Interviewer: How does a small protein grip a site where oily side chains lie among serines and a stretch of strand backbone? That is the problem posed by our target, a leucine-rich repeat-containing N-terminal plant-type domain-containing protein from Mesangiospermae.

The target sequence is: MRKHHKKLVLALLSLVAVVFSATDPNDFAILQAFRGGLENPELLEWPANDDDPCGQSWKHVFCSGLRVAQIQVQNMSLKGVLPQNLNQLTKLQRLGLQKNQFTGALPSLSGLSELQSVYLDANQFD

The starting minibinder, 66 residues long, is: MKLWFKVIVGGEVFWVDDEQLDEFLRLFMRDEEYKNSDFSVTRADPPEDPEEIERSMEELLELRRR

Modelled complex:
């Protein structure tokens, strides 16, 4: 096999492996915004140097394949505001936010076609 | 294709479409009768009976007036 073909084959294999091994990058970005809106994000116990929420290191996050499907943070004394683009988690099925100290506007839930449950009570949304 | 949601508030069932969902939730969360109630929201096809949809719309209009 010529040197150019081996180099191309190795590059293609690298690209394919990356595509199949990581959480959707848009879902990851939204979870980073979720964390960034909190005053007390350490309570989530989400790793600081990990970009794969669906890889089982992100507590309270559950996935369907490589997409975020559930965020279950009920009764955790969380304080802060939610990201306004939360509904771009388009495979979201369950959202447990109840019994926290969330403030600000409730983000839009429009467009969430797979939604099975959202719990919002006992917070301080506007 | 229009999405519909089943919203249960304090045991009462309401049907809202995607365009009304956010306002419906906001009005229930600020209303003195409902704001302390348990909430659930589920994506669901609307009921076949249009009167159930109209009842939900009438409640939305009532909540807007409060």
């Amino acid at each position: 096999m010529r040197k150019h073909h081996k180099k191309l084959v190795l590059a293609l294999l690298s690209l394919v492996a990356v595509v199949f091994s990581a959480t959707d990058p848009n879902d990851f970005a939204i979870l980073q915004a979720f964390r960034g809106g909190l005053e007390n994000p350490e309570l989530l116990e989400w790793p600081a140097n990990d970009d794969d929420p669906c890889g089982q290191s992100w507590k309270h996050v559950f996935c369907s394949g490589l997409r975020v499907a559930q965020i279950q943070v009920q009764n955790m004394s969380l304080k802060g505001v939610l990201p306004q683009n939360l509904n771009q988690l388009t495979k979201l099925q369950r959202l447990g936010l109840q019994k926290n100290q969330f403030t600000g506007a409730l983000p839009s839930l429009s467009g969430l076609s797979e939604l099975q449950s959202v719990y919002l009570d006992a917070n301080q949304f506007d | 294709m229009k999405l519909w949601f089943k919203v249960i508030v304090g045991g009462e069932v309401f049907w809202v479409d995607d365009e009304q969902l956010d306002e419906f939730l906001r009005l229930f969360m600020r209303d003195e009768e409902y704001k302390n109630s348990d909430f659930s929201v589920t994506r669901a096809d609307p009921p076949e009976d249009p009167e159930e949809i109209e009842r939900s719309m009438e409640e939305l209009l009532e909540l807007r007036r409060r």

Designer: Every structure here, like every gain, loss or tie, is computed rather than measured. Replacements are always in the binder, and residues numbered 98 or above belong to the target.

Interviewer: Binder F5, on the first strand, rests against target L112. Would ordering F5R give me a better binder?

Designer: No, a worse one is predicted, so the starting design stays. Arginine hydrogen-bonds to the L112 backbone, but binder D18 loses its hydrogen bond to S110, as does T42 to the Q116 backbone. A charged group probably substitutes poorly for a ring beside leucine.

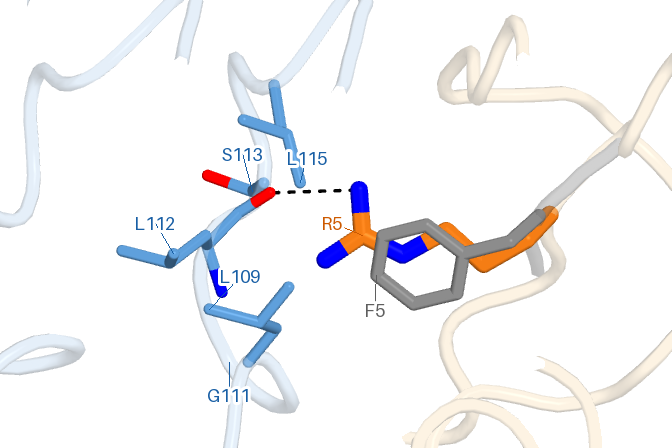
F5R is shown near target L112 and L115, with the old side chain gray, the new one orange and target residues blue. Each close-up shows one of several predicted models, with close polar atoms joined by dashes; a bond that most other predictions lack is treated as absent in the text.

Interviewer: F39, on the third strand, only grazes target V118, Y119 and D121. What does F39V do to binding?

Designer: It strengthens predicted binding, and this mutant becomes the running best. Valine nestles against L120, pairs with its backbone and makes a backbone hydrogen bond to D121. Binder L25 also reaches L120. The smaller, strand-favoring residue may let the chains draw closer.

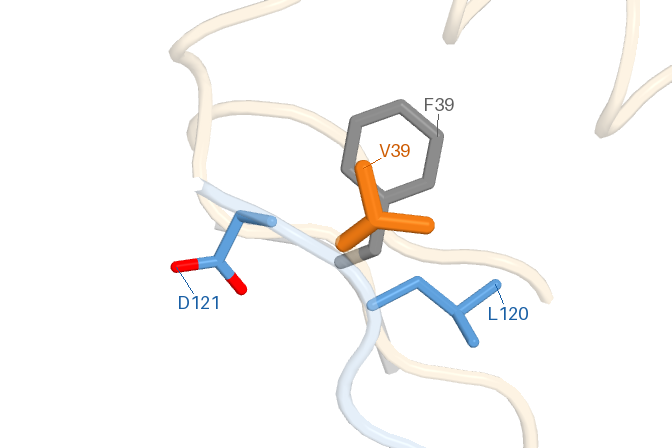
F39V is shown with target L120 and D121.

Interviewer: R43, further along that strand, lies against target S113 and L115 and pairs with the L115 backbone. Does R43K weaken the interaction?

Designer: Yes, the modelled interaction weakens, so arginine stays. Lysine keeps the L115 contacts, and binder F5 gains one there, but position 43 no longer reaches S113. Since the charge is unchanged, arginine's length or flat tip may be what matters.

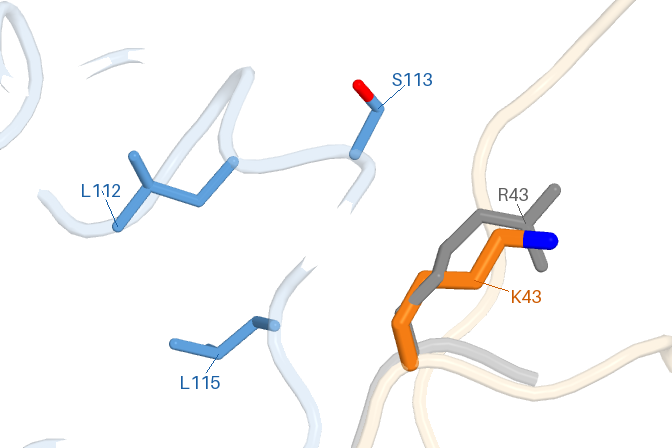
R43K is shown with target L112, S113 and L115.

Interviewer: R26, on the first helix, just brushes target D126. Would R26H be worth keeping?

Designer: Not especially; predicted binding hardly changes, and it is left out. Histidine also skims D126, which suggests that arginine gains little from the nearby negative charge.

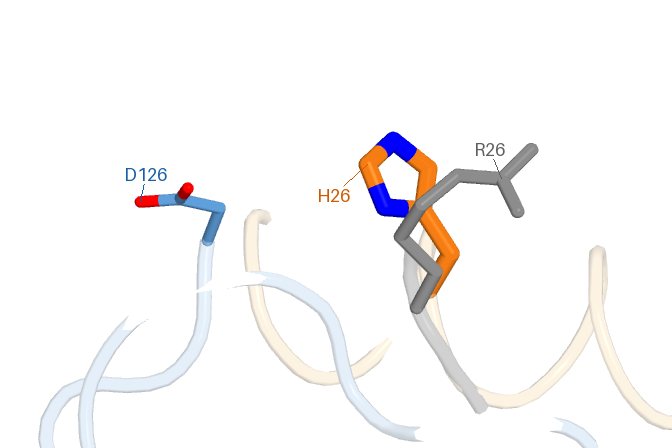
R26H is shown with target D126.

Interviewer: M29, on the same helix, sits against target L106, L120 and F125. True or false: M29E would outperform the running best.

Designer: False, it is expected to underperform. Glutamate leaves L106 and makes only glancing contact with L120 and F125. This oily cluster probably cannot repay the cost of stripping water from a carboxylate.

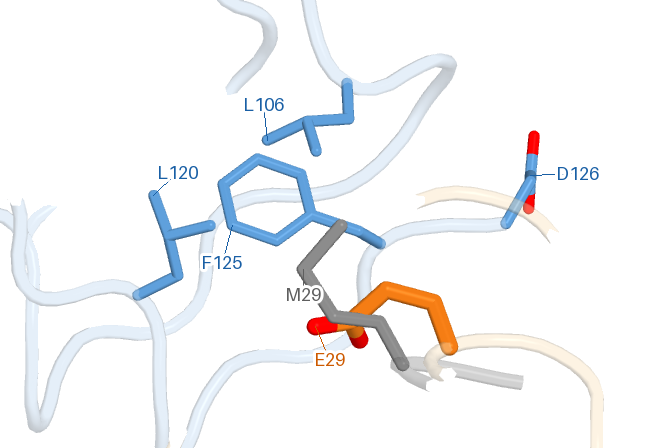
M29E is shown with target L106, L120 and F125.

Interviewer: The next mutant combines L21W, R30A and R43S. On the helix, L21 touches target L109 and R30 touches D126, while R43 meets S113 and L115. What do you predict for target engagement?

Designer: Probably far weaker engagement. The binder has no reliable placement, so there are no new contacts to read. Tryptophan might crowd L109 and serine might be too short, but neither effect is isolated.

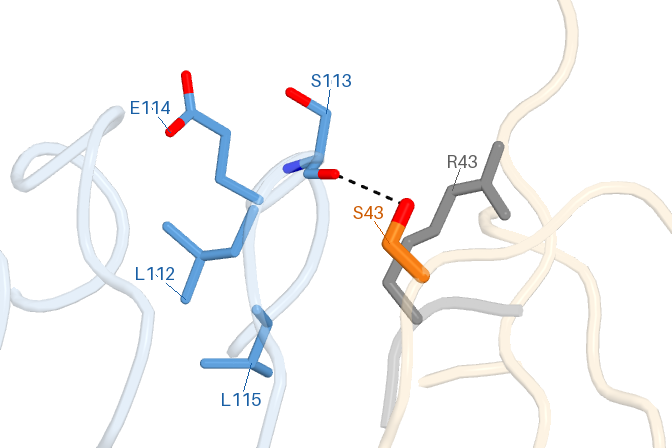
R43S is shown with target L112, S113, E114 and L115.

Interviewer: W15, on the second strand, has no lasting contact with the target. Would ordering W15Y give me a better binder than I have now?

Designer: Yes, a better one by prediction, and it joins F39V in the running best. Tyrosine makes no lasting contact either, although binder F5 now reaches target L115. The effect may pass through the binder's own packing; direct contacts do not explain it.

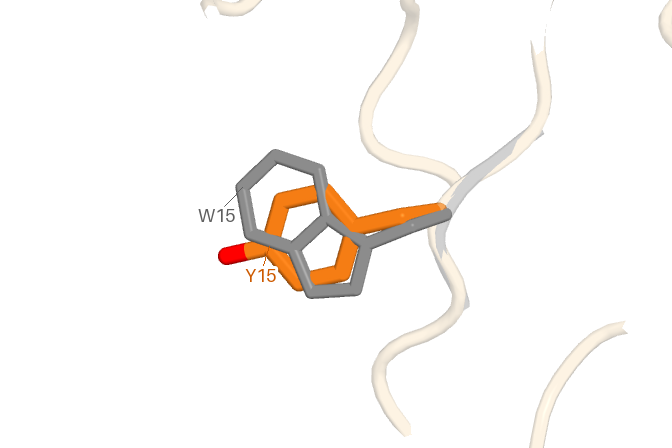
W15Y is shown with no target residue close enough to be drawn.

Interviewer: In a loop, S37 grazes target D121 and D38 presses against it, acid beside acid. S40, on the third strand, touches Y119. What do S37A, D38R and S40I do together?

Designer: Nothing notable; computed binding holds steady, and the running best stands. Alanine still grazes D121, arginine contacts Y119 and D121, and isoleucine lies on Y119. Removing the like-charge pairing brings no evident net benefit here.

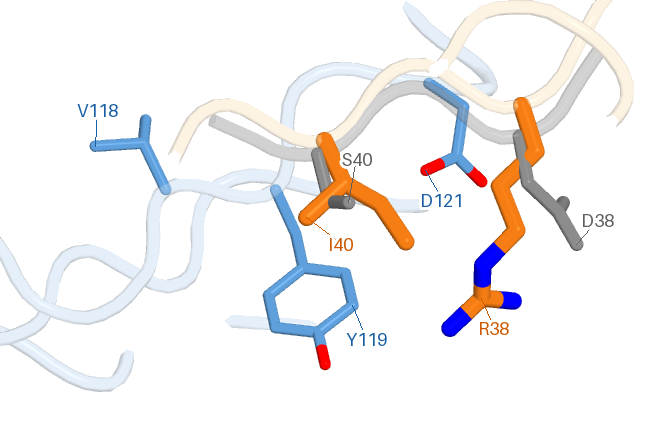
D38R and S40I are shown with target V118, Y119 and D121.

Interviewer: D22, on the first helix, hydrogen-bonds to target S108 and the L109 backbone. Does D22N weaken the interaction?

Designer: Yes, severely in the prediction, which gives no trustworthy bound arrangement. Asparagine is nearly the same size, but it removes the charge and swaps an accepting oxygen for a donor group. That suggests this target loop needs the carboxylate.

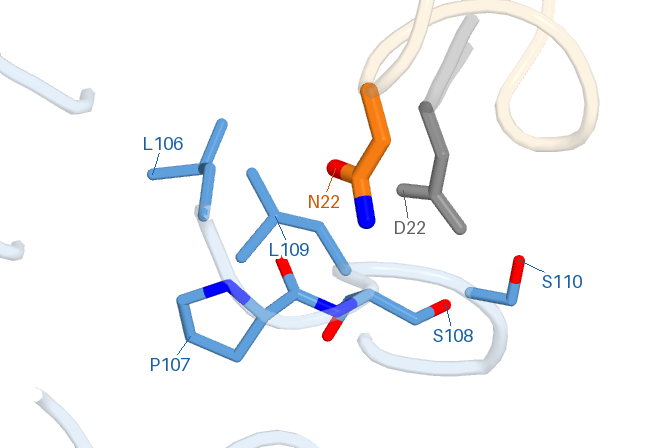
D22N is shown with target S108, L109 and S110.

Interviewer: Loop residue L3 leans on target G111 and S113, D22 bonds to S108 and L109, and V39 pairs with L120. Would L3E, D22V and V39I together be worth keeping?

Designer: No, predicted binding declines sharply. E3 hydrogen-bonds to S110 and the G111 backbone, while binder D18 loses contacts there. V22 only skims the target, and I39 contacts D121 without pairing with L120. Losing D22 is a plausible cause, given D22N, but any of these replacements could contribute.

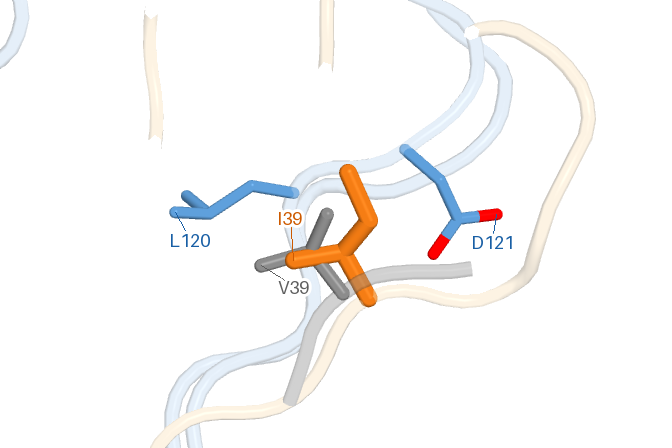
V39I is shown with target L120 and D121.

Interviewer: D38 still sits against the like charge of target D121. True or false: D38R alone would outperform the running best.

Designer: False, the two are predicted to tie, so it is not adopted here. Arginine touches Y119 and D121 without a salt bridge. Binder F5 loses L115 and R43 loses a hydrogen bond to the S113 backbone, which may offset any relief of repulsion.

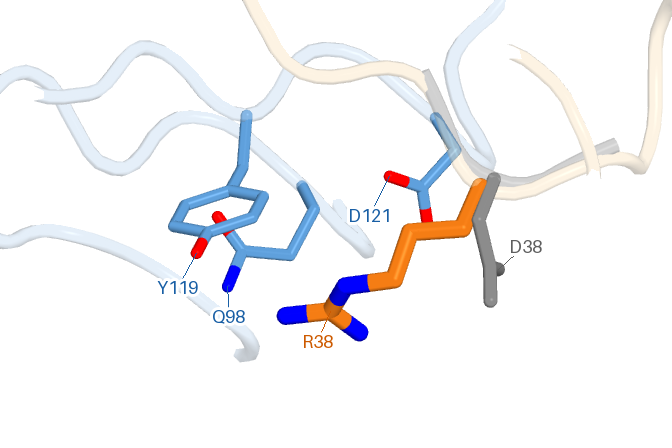
D38R is shown with target Q98, Y119 and D121.

Interviewer: Now take G11D, M29L and S40I. Loop residue G11 has no stable target contact, M29 meets L106, L120 and F125, and S40 touches Y119. What happens to engagement?

Designer: Probably no change in modelled engagement, so the running best stays. D11 remains off the interface, I40 touches Y119, and L29 keeps L106 and L120 but not F125. Binder F5 and T42 lose some packing. Leucine seems tolerable at 29, at least in this company.

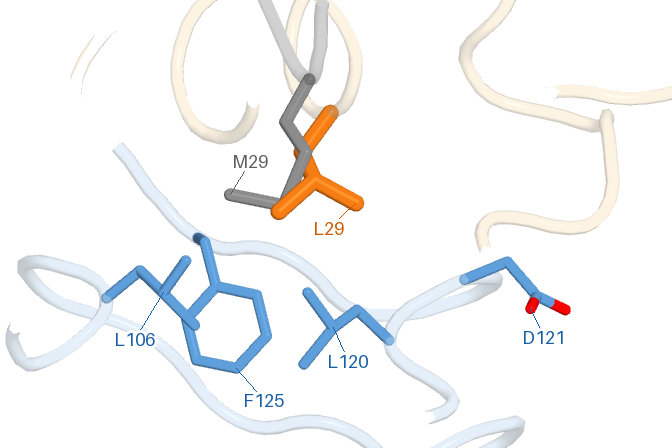
M29L is shown with target L106, L120 and F125.

Interviewer: D18, on the first helix, hydrogen-bonds to target S110 and the G111 backbone. Would ordering D18V give me a better binder?

Designer: No, a much worse one is expected. Valine's side chain cannot make those bonds and has no steady hold on the target. Binder L3, V41 and T42 also lose contacts, although R43 picks up Q116. D18 probably helps position the wider interface.

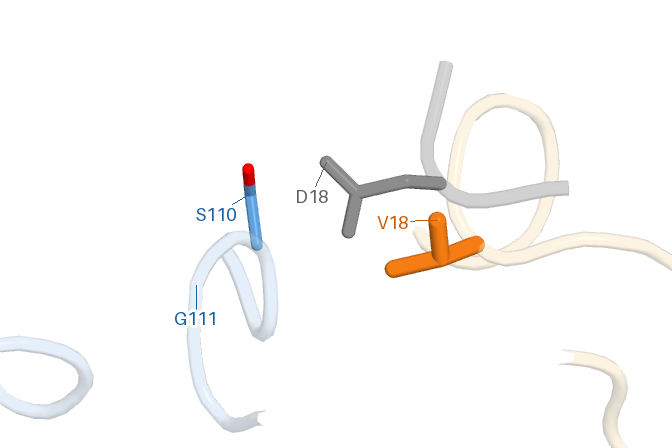
D18V is shown with target S110 and G111.

Interviewer: M29 occupies its oily cluster, R30 now has no persistent target contact, and V41, on the third strand, meets target V118 through both side chain and backbone. What do M29Q, R30Y and V41I do to binding?

Designer: They greatly weaken predicted binding, leaving the binder's position uncertain. Polarity at 29 or extra bulk at 41 could be responsible, but this mutant cannot separate them from each other or from R30Y.

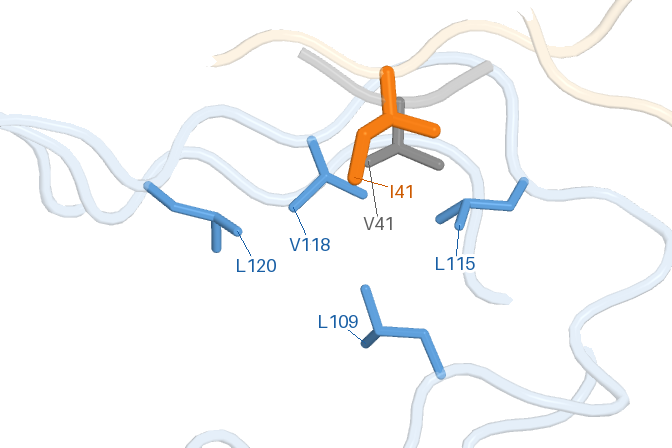
V41I is shown with target L109, L115, V118 and L120.

Interviewer: L3 covers target G111 and S113. Does L3G weaken the interaction?

Designer: Yes, the computed loss is large. Glycine makes no lasting contact, and binder D18 loses its bonds to S110 and G111, while R43 gains contacts with L115 and Q116. Leucine may shelter the D18 bonds, or glycine may leave the binder's loop too flexible.

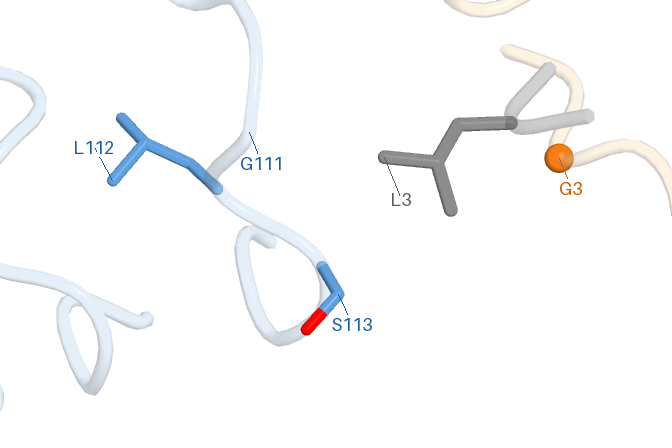
L3G is shown with target G111, L112 and S113.

Interviewer: D38 lies against target D121, S40 touches Y119, and E54, on the second helix, makes no steady contact. Would D38R, S40I and E54R together be worth keeping?

Designer: Yes, predicted binding improves, and all three enter the running best. R38 touches Y119 and forms a salt bridge with D121, despite the nearby positive K99. I40 lies on Y119, R54 stays off the interface, and R43 loses its S113 backbone bond. The salt bridge may help, but D38R ties both alone and with S37A and S40I. E54R might act indirectly, so the credit belongs to the combination.

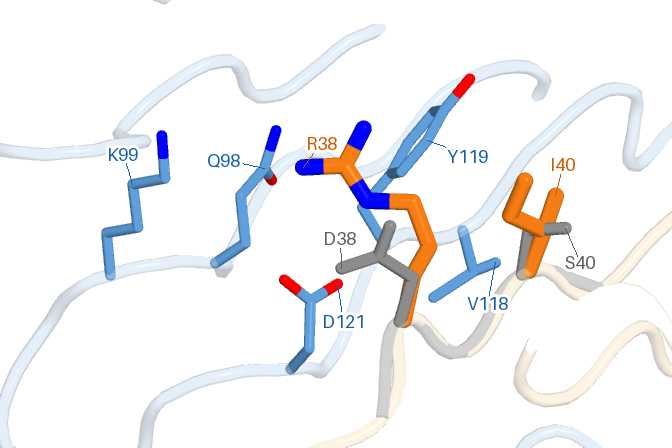
D38R and S40I are shown with target K99, Y119 and D121.

Interviewer: L3 touches target G111 and S113, M29 meets L106, L120 and F125, and R43 rests on S113 and L115. True or false: a mutant with L3I, M29S and R43E would outperform the running best.

Designer: False, it is predicted to fall far short. I3 keeps leucine's contacts, but S29 only brushes F125 and D126. E43 retains S113 and the backbone pairing while losing its packing against L115. Earlier single replacements make 29 and 43 the likelier causes, though neither is isolated here.

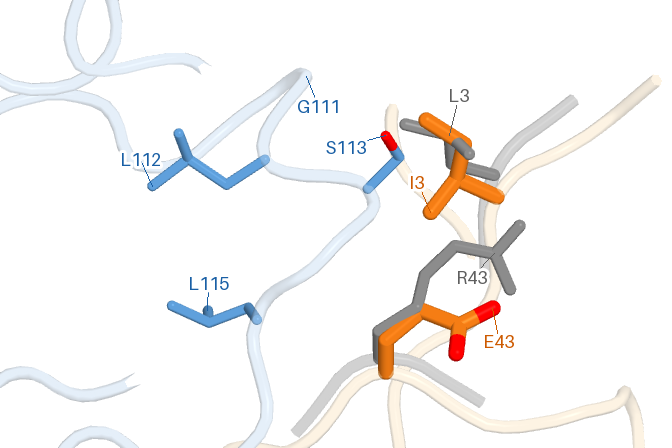
R43E and L3I are shown with target G111, S113 and L115.

Interviewer: L25, on the first helix, sits among target L106, L109 and L120. What do you predict for engagement with L25A?

Designer: Probably weaker engagement, so leucine stays. Alanine scarcely reaches L106 and L120, and binder V41 trades its packing against V118 for L109. The short side chain likely leaves a gap in the hydrophobic center.

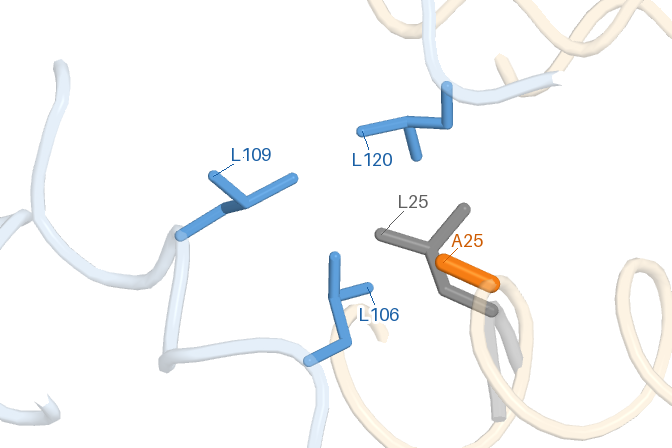
L25A is shown with target L106, L109 and L120.

Interviewer: Which design is best overall?

Designer: The one carrying W15Y, D38R, F39V, S40I and E54R. It is predicted to bind far better than the start, and its interface is modelled with confidence.

Its sequence is: MKLWFKVIVGGEVFYVDDEQLDEFLRLFMRDEEYKNSRVIVTRADPPEDPEEIRRSMEELLELRRR

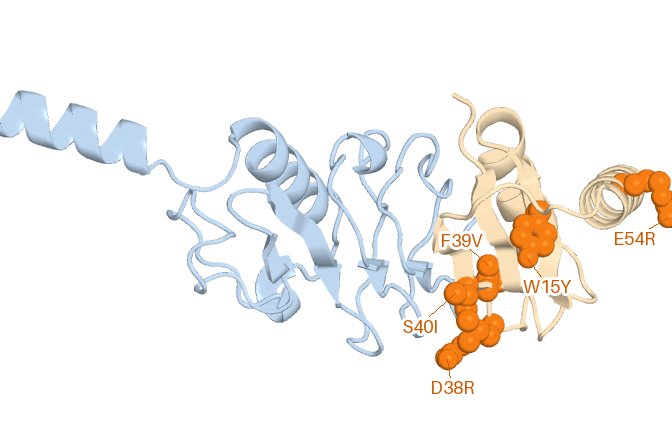
The whole final complex is shown with the target pale blue, the binder pale orange and the side chains that differ from the start as orange spheres.

Interviewer: So what does this target want from a binder?

Designer: The predictions favor a hydrophobic center with precise polar contacts beside it. Binder D18 and D22 supply carboxylates to the target loop from S108 to G111, with L3 packed alongside. F5, L21, L25 and M29 cover the target's leucines and F125, although L21 is never changed alone.

They also favor a third strand that pairs with the target backbone through V39, V41 and R43, with valine preferred to phenylalanine at 39 and arginine to lysine at 43. Tyrosine is preferred to tryptophan at 15, while R38, I40 and R54 are supported only as a set. They argue against putting charge at 5 or 29, trimming the leucines at 3 or 25, and neutralizing the aspartates at 18 or 22.